# Reading a nanobody interface on a winged helix-turn-helix domain

The target was an ArnR1-like winged helix-turn-helix domain-containing protein from Candidatus Lokiarchaeota archaeon Loki_b32: MDLERLQESVERIKGIIKYICSHLRFSASEIEDNCKIARTTVNRYLKIWCNEKYIIWRKNRDSRNNSAYKEYEVTEKGLVIFSNFLSAVISI

The starting binder was a nanobody: QVQLQESGGGLVQPGGSLRLSCAASGSSVSLKNMGWYRQAPGKQREPVAISLRSDFRSYAEPVKGRFTISRDNAQNKVYLQMNSLKPEDTAVYYCWLADSGVNTLSWGQGTQVTVSS

Computed backbone of the complex, before any changes:
Amino acid sequence: MDLERLQESVERIKGIIKYICSHLRFSASEIEDNCKIARTTVNRYLKIWCNEKYIIWRKNRDSRNNSAYKEYEVTEKGLVIFSNFLSAVISI
Amino acid sequence: QVQLQESGGGLVQPGGSLRLSCAASGSSVSLKNMGWYRQAPGKQREPVAISLRSDFRSYAEPVKGRFTISRDNAQNKVYLQMNSLKPEDTAVYYCWLADSGVNTLSWGQGTQVTVSS
Repeated sequence: MDLERLQESVERIKGIIKYICSHLRFSASEIEDNCKIARTTVNRYLKIWCNEKYIIWRKNRDSRNNSAYKEYEVTEKGLVIFSNFLSAVISI
Repeated sequence: QVQLQESGGGLVQPGGSLRLSCAASGSSVSLKNMGWYRQAPGKQREPVAISLRSDFRSYAEPVKGRFTISRDNAQNKVYLQMNSLKPEDTAVYYCWLADSGVNTLSWGQGTQVTVSS
């Protein structure tokens, strides 16, 4: 992976984590729309962070069309890890 | 043991201002990521503002342009300046602190803000 592609990957992850640190609860579609990142990529990060216990999810319903979706919530562990990540990346 | 104590809440009319304070003991705020959450009656708590130990600040959409988070390292405090207050801002406001290398948050007890005529 060359440095330009690595930098783009870091900026993408930083964008997602900035969104997460500004919201306690969110959906994959909110990240896709606000960060302009493909859904499959978003779902891959969310799966990793669920496995690490940085986030959890529960089933919810969209009141506009009553469809089911996953509503994610940042755990205390996740808030610590995500905020420390942003501090390290932005400060450097 | 880190302890956090919020103050500065109260009753204010729409359009008014309040400044919340969060005093920390047992840790220096200059070395910590800190923030504010709020919880309105019958609603889930939500983030309000985040202040990283660097100069990075972030705000939830409903409060952008109206609220400002700041630090006073000499007094070991974090503030939330709340301007142009609306009834929708009525909630208990909590500060939190995250230490680098610790997997838990410290929370304050909360301070009530009521925006009403």

The site comprised two helical stretches of the target, around Lys18–Ser22 and Glu76–Ser87, with adjoining loop residues and the strand residue Glu73. Numbering is sequential along each chain rather than following an antibody convention. All structures and binding effects here were computed, not measured, and may be mistaken. Each round made substitutions in the incumbent, the best binder so far.

## The CDR2 loop and its neighbours

Round 1 examined R53H, F56L and L105D, which together sharply diminished predicted binding. The binder's Arg53 had rested on target Ser87, Phe56 on target Lys18 and Ile90, and Leu105 on target Glu76, Leu79 and Val80. No reliable complex emerged; placing an aspartate beside the acidic Glu76 was one plausible cause.

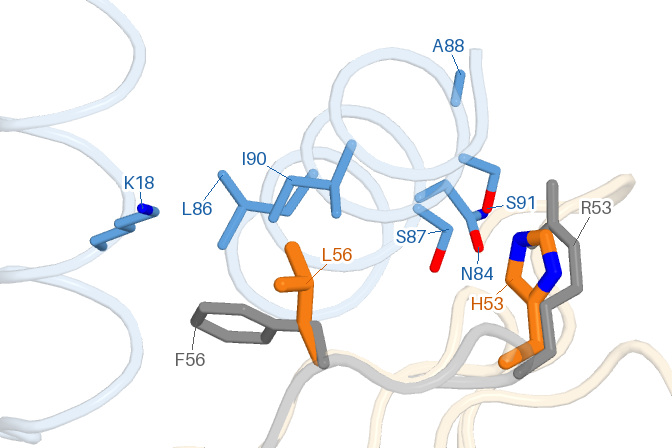
F56L and R53H, overlaid on the earlier pose near target Lys18, Ser87 and Ile90, with old side chains gray, new ones orange and target residues blue. These views use one predicted model apiece and draw its polar contacts as dashes; a bond that most other predictions lack is treated as absent in the text.

In round 2, the modelled grip of the F56I variant loosened. Isoleucine still met target Ile90 but lost target Lys18, suggesting that an aromatic ring spanned the two better.

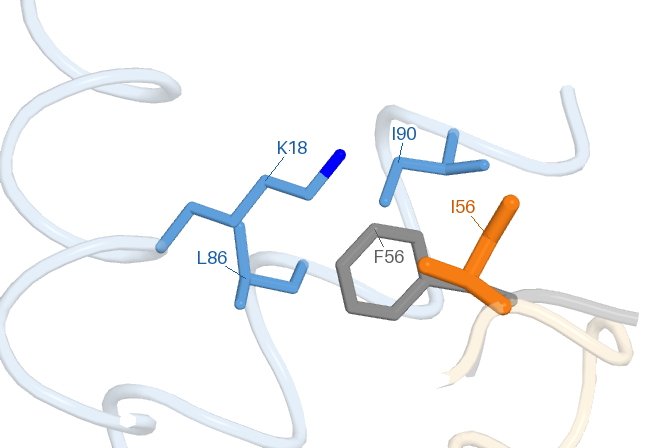
F56I beside target Lys18, Leu86 and Ile90.

Bearing F56Y and N103L, the round 3 binder bound with essentially unchanged predicted strength and was not retained. Tyrosine preserved the ring's contacts, and CDR3's Leu103 settled against target Lys77 and Ile81, which asparagine had only grazed. Elsewhere, binder Asn33 gained a hydrogen bond to target Ser83, while binder Ser58 lost one to target Ser22.

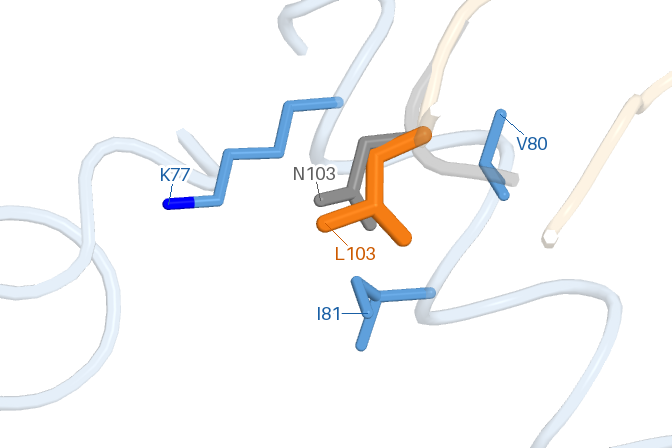
N103L beside target Lys77, Val80 and Ile81.

With R53K, S54N and F56Y included, the round 4 binder was predicted to outbind the incumbent, and replaced it. Lys53 kept arginine's contact with target Ser87, and Tyr56 additionally reached target Ile92. Where serine had made little contact, Asn54 hydrogen-bonded to the backbone of target Ser87 and Ile90. That anchoring may have helped, although the three changes were not separated.

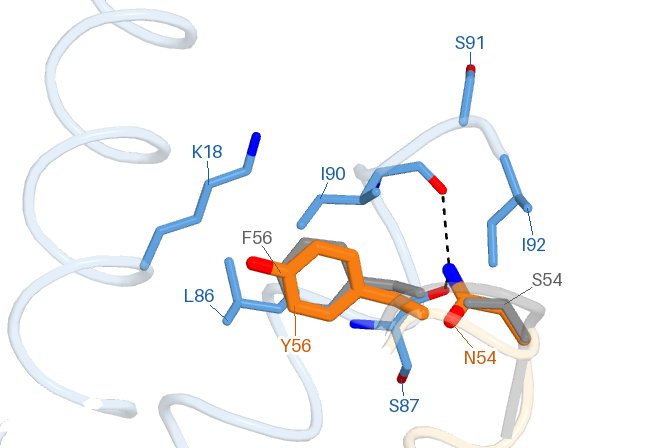
F56Y and S54N among target Lys18, Ser87, Ile90 and Ile92.

The round 5 variant, S100H with N103I, showed a computed loss in affinity. His100, like serine, only skimmed the target. Ile103 gave up asparagine's contact with target Lys77, and binder Ala98 came away from target Val80, suggesting a less snug CDR3.

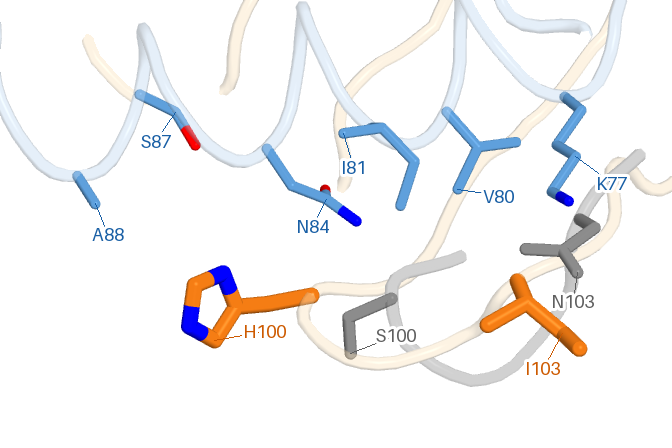
N103I and S100H near target Lys77, Val80 and Asn84.

Our model estimated that Y56N, in round 6, diminished binding. Tyrosine had covered target Lys18, Ile90 and Ile92, whereas the small, polar asparagine merely brushed Ile90. Binder Asn54 also lost its bond to the target's Ser87 backbone, so the ring probably helped seat the loop.

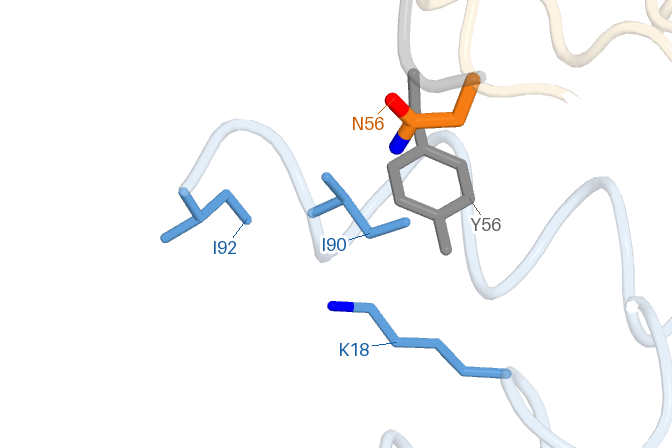
Y56N beside target Lys18, Ile90 and Ile92.

## Along the target's Glu76–Ser87 helix

Round 7 examined N33R, Y56K, D99N and S100R, and predicted binding fell steeply, leaving no dependable pose. The binder's positions 99 and 100 had been peripheral, but CDR1's Asn33 had hydrogen-bonded to target Ser83 and Asn84. Disturbing those bonds while removing the ring at 56 could explain the result.

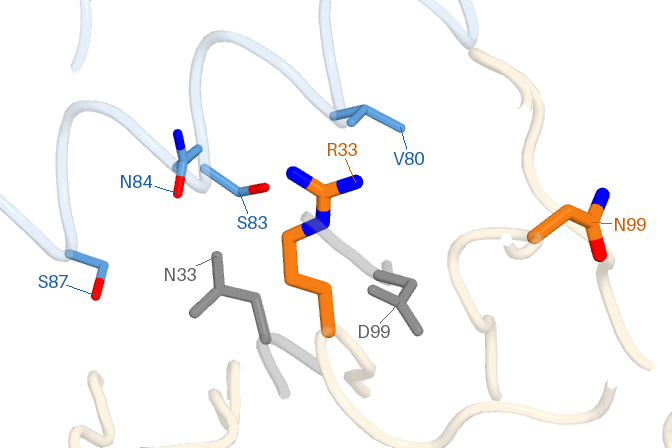
N33R and D99N near target Val80, Ser83, Asn84 and Ser87.

In round 8, the predicted grip of the Y59W and L105Y variant loosened greatly, and its placement was uncertain. Binder Tyr59 had scarcely reached target Ser22, whereas Leu105 had fitted against target Glu76, Leu79 and Val80. A ring may have been too bulky there, though Y59W could also have contributed.

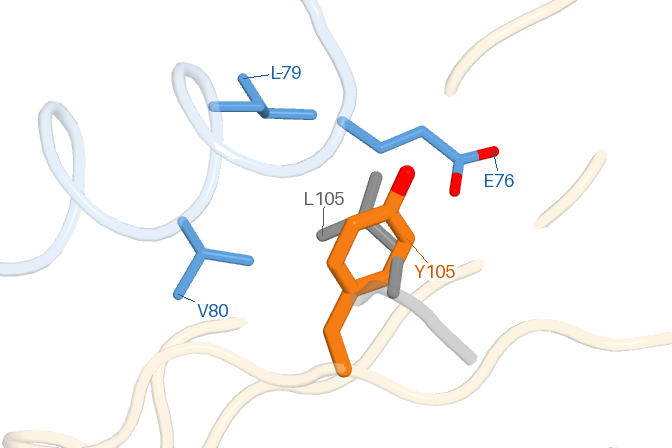
L105Y beside target Glu76, Leu79 and Val80.

Bearing L52N alone, the round 9 binder was predicted to bind far less strongly, with no credible docking arrangement. CDR2's Leu52 had lain across target Ser83, Leu86 and Ser87. An amide of similar size was probably a poor replacement for its nonpolar surface.

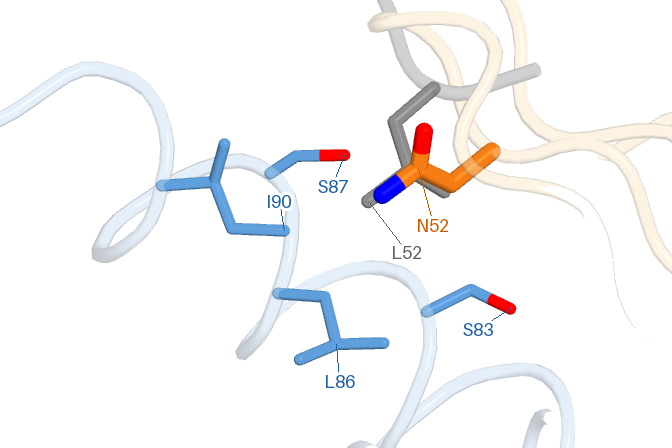
L52N beside target Ser83, Leu86, Ser87 and Ile90.

With A98I and N103D included, the round 10 binder tracked the incumbent closely in predicted binding and was set aside. Ile98 touched target Val80, as alanine had. Asp103 exchanged target Lys77 for Val80 and a hydrogen bond to target Asn84, but binder Asn33 and Leu105 each lost an interaction, perhaps cancelling any benefit.

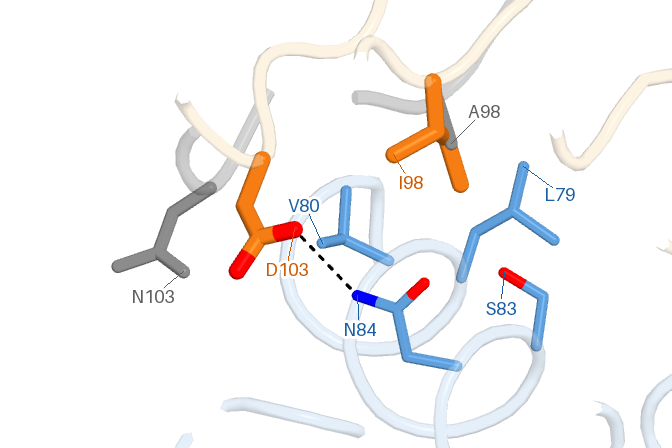
N103D and A98I near target Val80 and Asn84, with the old binder overlaid on the new pose.

The round 11 variant, L52T with L105F, suffered a large computed loss in affinity and could not be placed reliably. Both leucines had rested on the target helix, one around Leu86 and the other around Leu79. A ring at 105 again accompanied a steep decline, but threonine's share was unresolved.

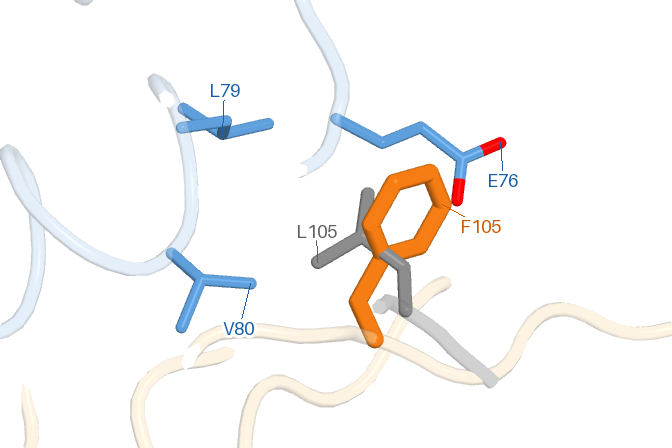
L105F, overlaid on the earlier pose beside target Glu76, Leu79 and Val80.

Our model estimated that N33L, Y59F and S100D, in round 12, greatly diminished binding, and it found no convincing complex. Binder Tyr59 and Ser100 had made only glancing contact. Suspicion therefore fell on Leu33, whose side chain could not reproduce asparagine's hydrogen bonds to target Ser83 and Asn84.

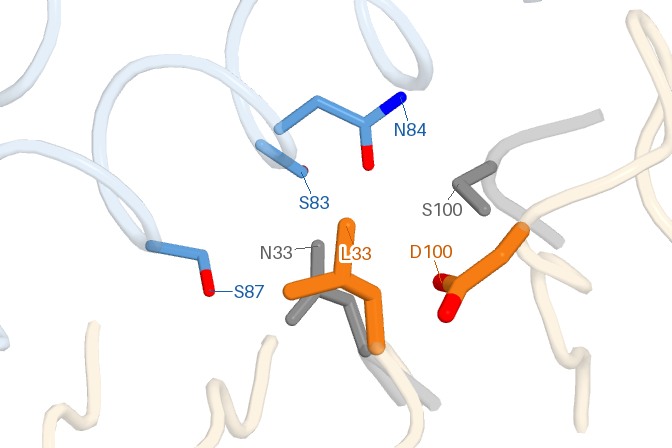
N33L and S100D near target Ser83, Asn84 and Ser87.

## CDR3 and the surrounding loops

Round 13 examined N103L alone, which enhanced predicted binding and was carried forward. Leucine retained target Lys77 and added target Ile81, while binder Ser100 gained a hydrogen bond to target Asn84. The extra hydrophobic contact probably helped, although the same substitution had brought no net gain in round 3's different background.

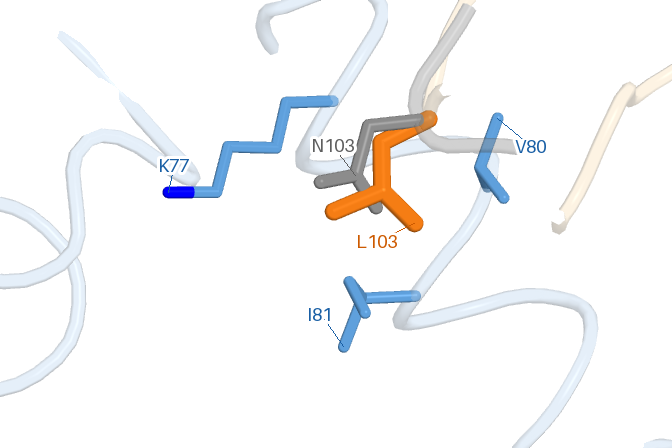
N103L against target Lys77, Val80 and Ile81.

In round 14, the modelled grip of the N33R, L52N, D55E and A98S variant loosened drastically, with no trustworthy pose. The original residues had contacted target Ser83, Leu86, Ile92 and Val80, respectively, among others. L52N had been severely damaging by itself, so little could be concluded about its companions.

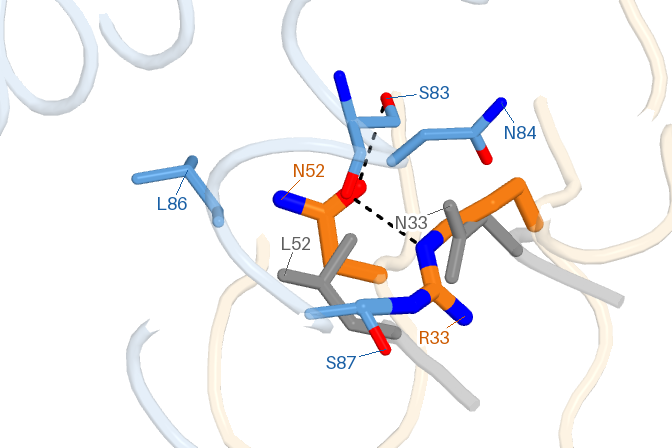
N33R and L52N near target Ser83, Asn84, Leu86 and Ser87.

Bearing K32Y, D99L, G101R and V102E, the round 15 binder was predicted to bind more strongly and became the incumbent. Position 99 only grazed target Val80 before and after, and the other three never made sustained contact. The contacts did not explain this gain.

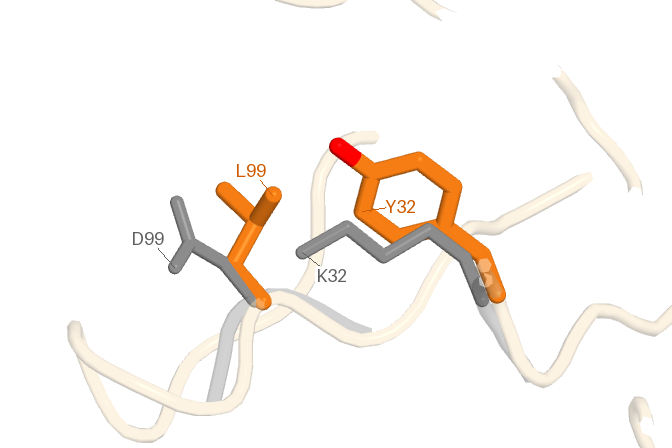
D99L and K32Y, with no target residue close enough to draw.

With L103F included, the round 16 binder roughly matched the incumbent's predicted binding, so leucine stayed. Phenylalanine met the same target residues, Lys77 and Ile81; the patch apparently accommodated extra bulk without rewarding it.

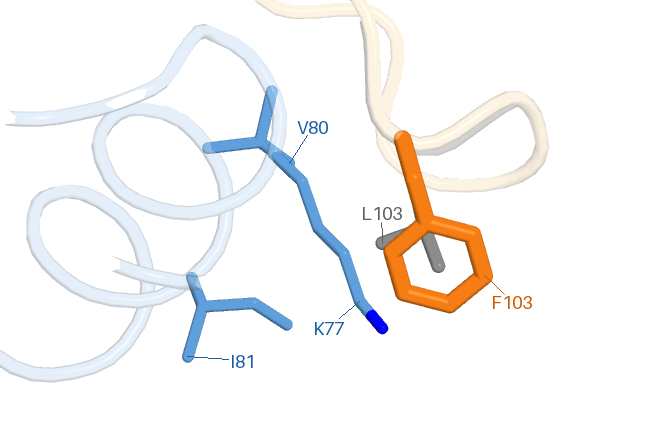
L103F beside target Lys77, Val80 and Ile81.

## CDR2 and the helical face

The round 17 variant, carrying N33A, N54T, Y56I and A98F, showed a severe computed loss in affinity and no dependable placement. It removed both of the binder's anchoring asparagines and the ring over target Lys18 and Ile90, while adding bulk beside target Val80. Any of these might have contributed.

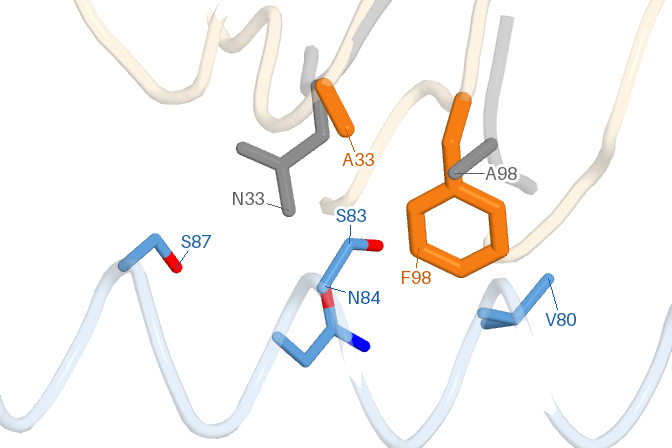
N33A and A98F, overlaid on the earlier pose near target Val80, Ser83, Asn84 and Ser87.

Our model estimated that Y56F and L99D, two reversions in round 18, diminished binding. Phe56 still contacted target Lys18 and Ile90, and position 99 remained marginal to target Val80. The contacts offered no explanation, nor could either substitution be singled out.

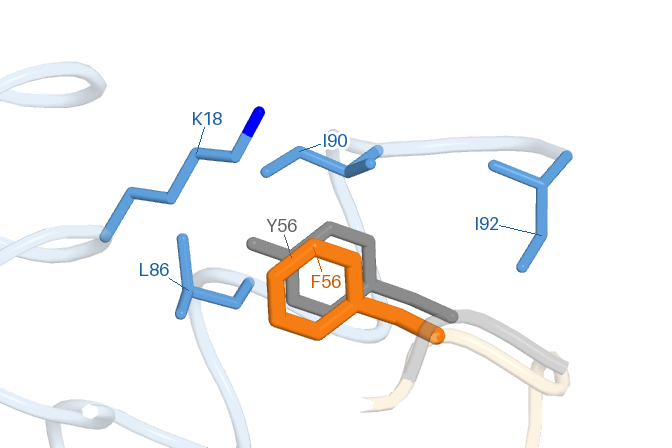
Y56F beside target Lys18, Leu86, Ile90 and Ile92.

Round 19 examined I50F and L52T, which enhanced predicted binding and were retained. In CDR2, Ile50 had touched only target Cys21; Phe50 also covered target Leu79, Ser83 and Leu86. Thr52 kept only target Ser87, so the ring apparently took over leucine's former territory, a compensation absent in round 11. The binder's framework contacts shifted too, with Gln44 gaining a hydrogen bond to target Glu73.

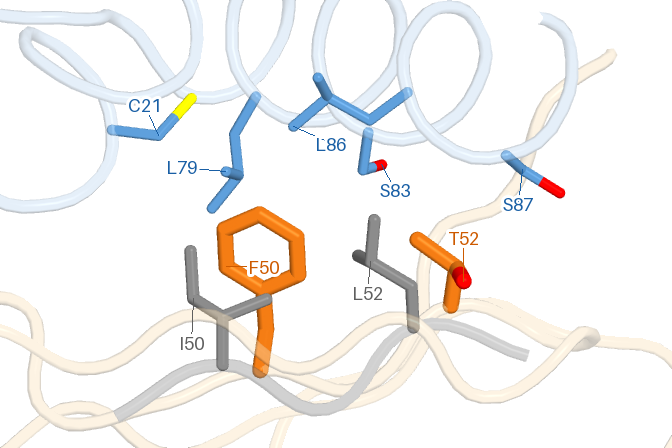
I50F and L52T against target Cys21, Leu79, Ser83, Leu86 and Ser87.

## What the target asked of a binder

The best design combined the substitutions from rounds 4, 13, 15 and 19, and was predicted to bind far better than the start: QVQLQESGGGLVQPGGSLRLSCAASGSSVSLYNMGWYRQAPGKQREPVAFSTKNDYRSYAEPVKGRFTISRDNAQNKVYLQMNSLKPEDTAVYYCWLALSRELTLSWGQGTQVTVSS

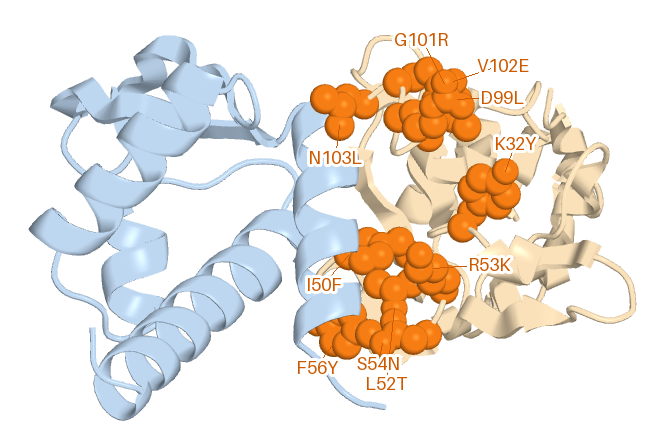
The whole final complex, with the target pale blue, the binder pale orange and side chains differing from the start as orange spheres.

The predictions favored hydrophobic cover for target Leu86 and its neighbours, supplied by binder Leu52 or, better, Phe50 paired with Thr52. They also favored an aromatic ring at binder position 56, across target Lys18 and Ile90, and leucine or phenylalanine at 103, against target Lys77 and Ile81.

Polar anchors accompanied this packing: binder Asn33 bonded to target Ser83 and Asn84, and Asn54 to the backbone of target Ser87 and Ile90. Binder Tyr37 and Trp96 rested on target Leu79, and Pro47 on target Leu24, though these positions were never varied.

The predictions argued against asparagine at 52 and against removing the ring at 56. Replacing binder Asn33, or exchanging Leu105 for a ring or an acid, also looked best avoided, with the caveat that those substitutions were only ever tested alongside others.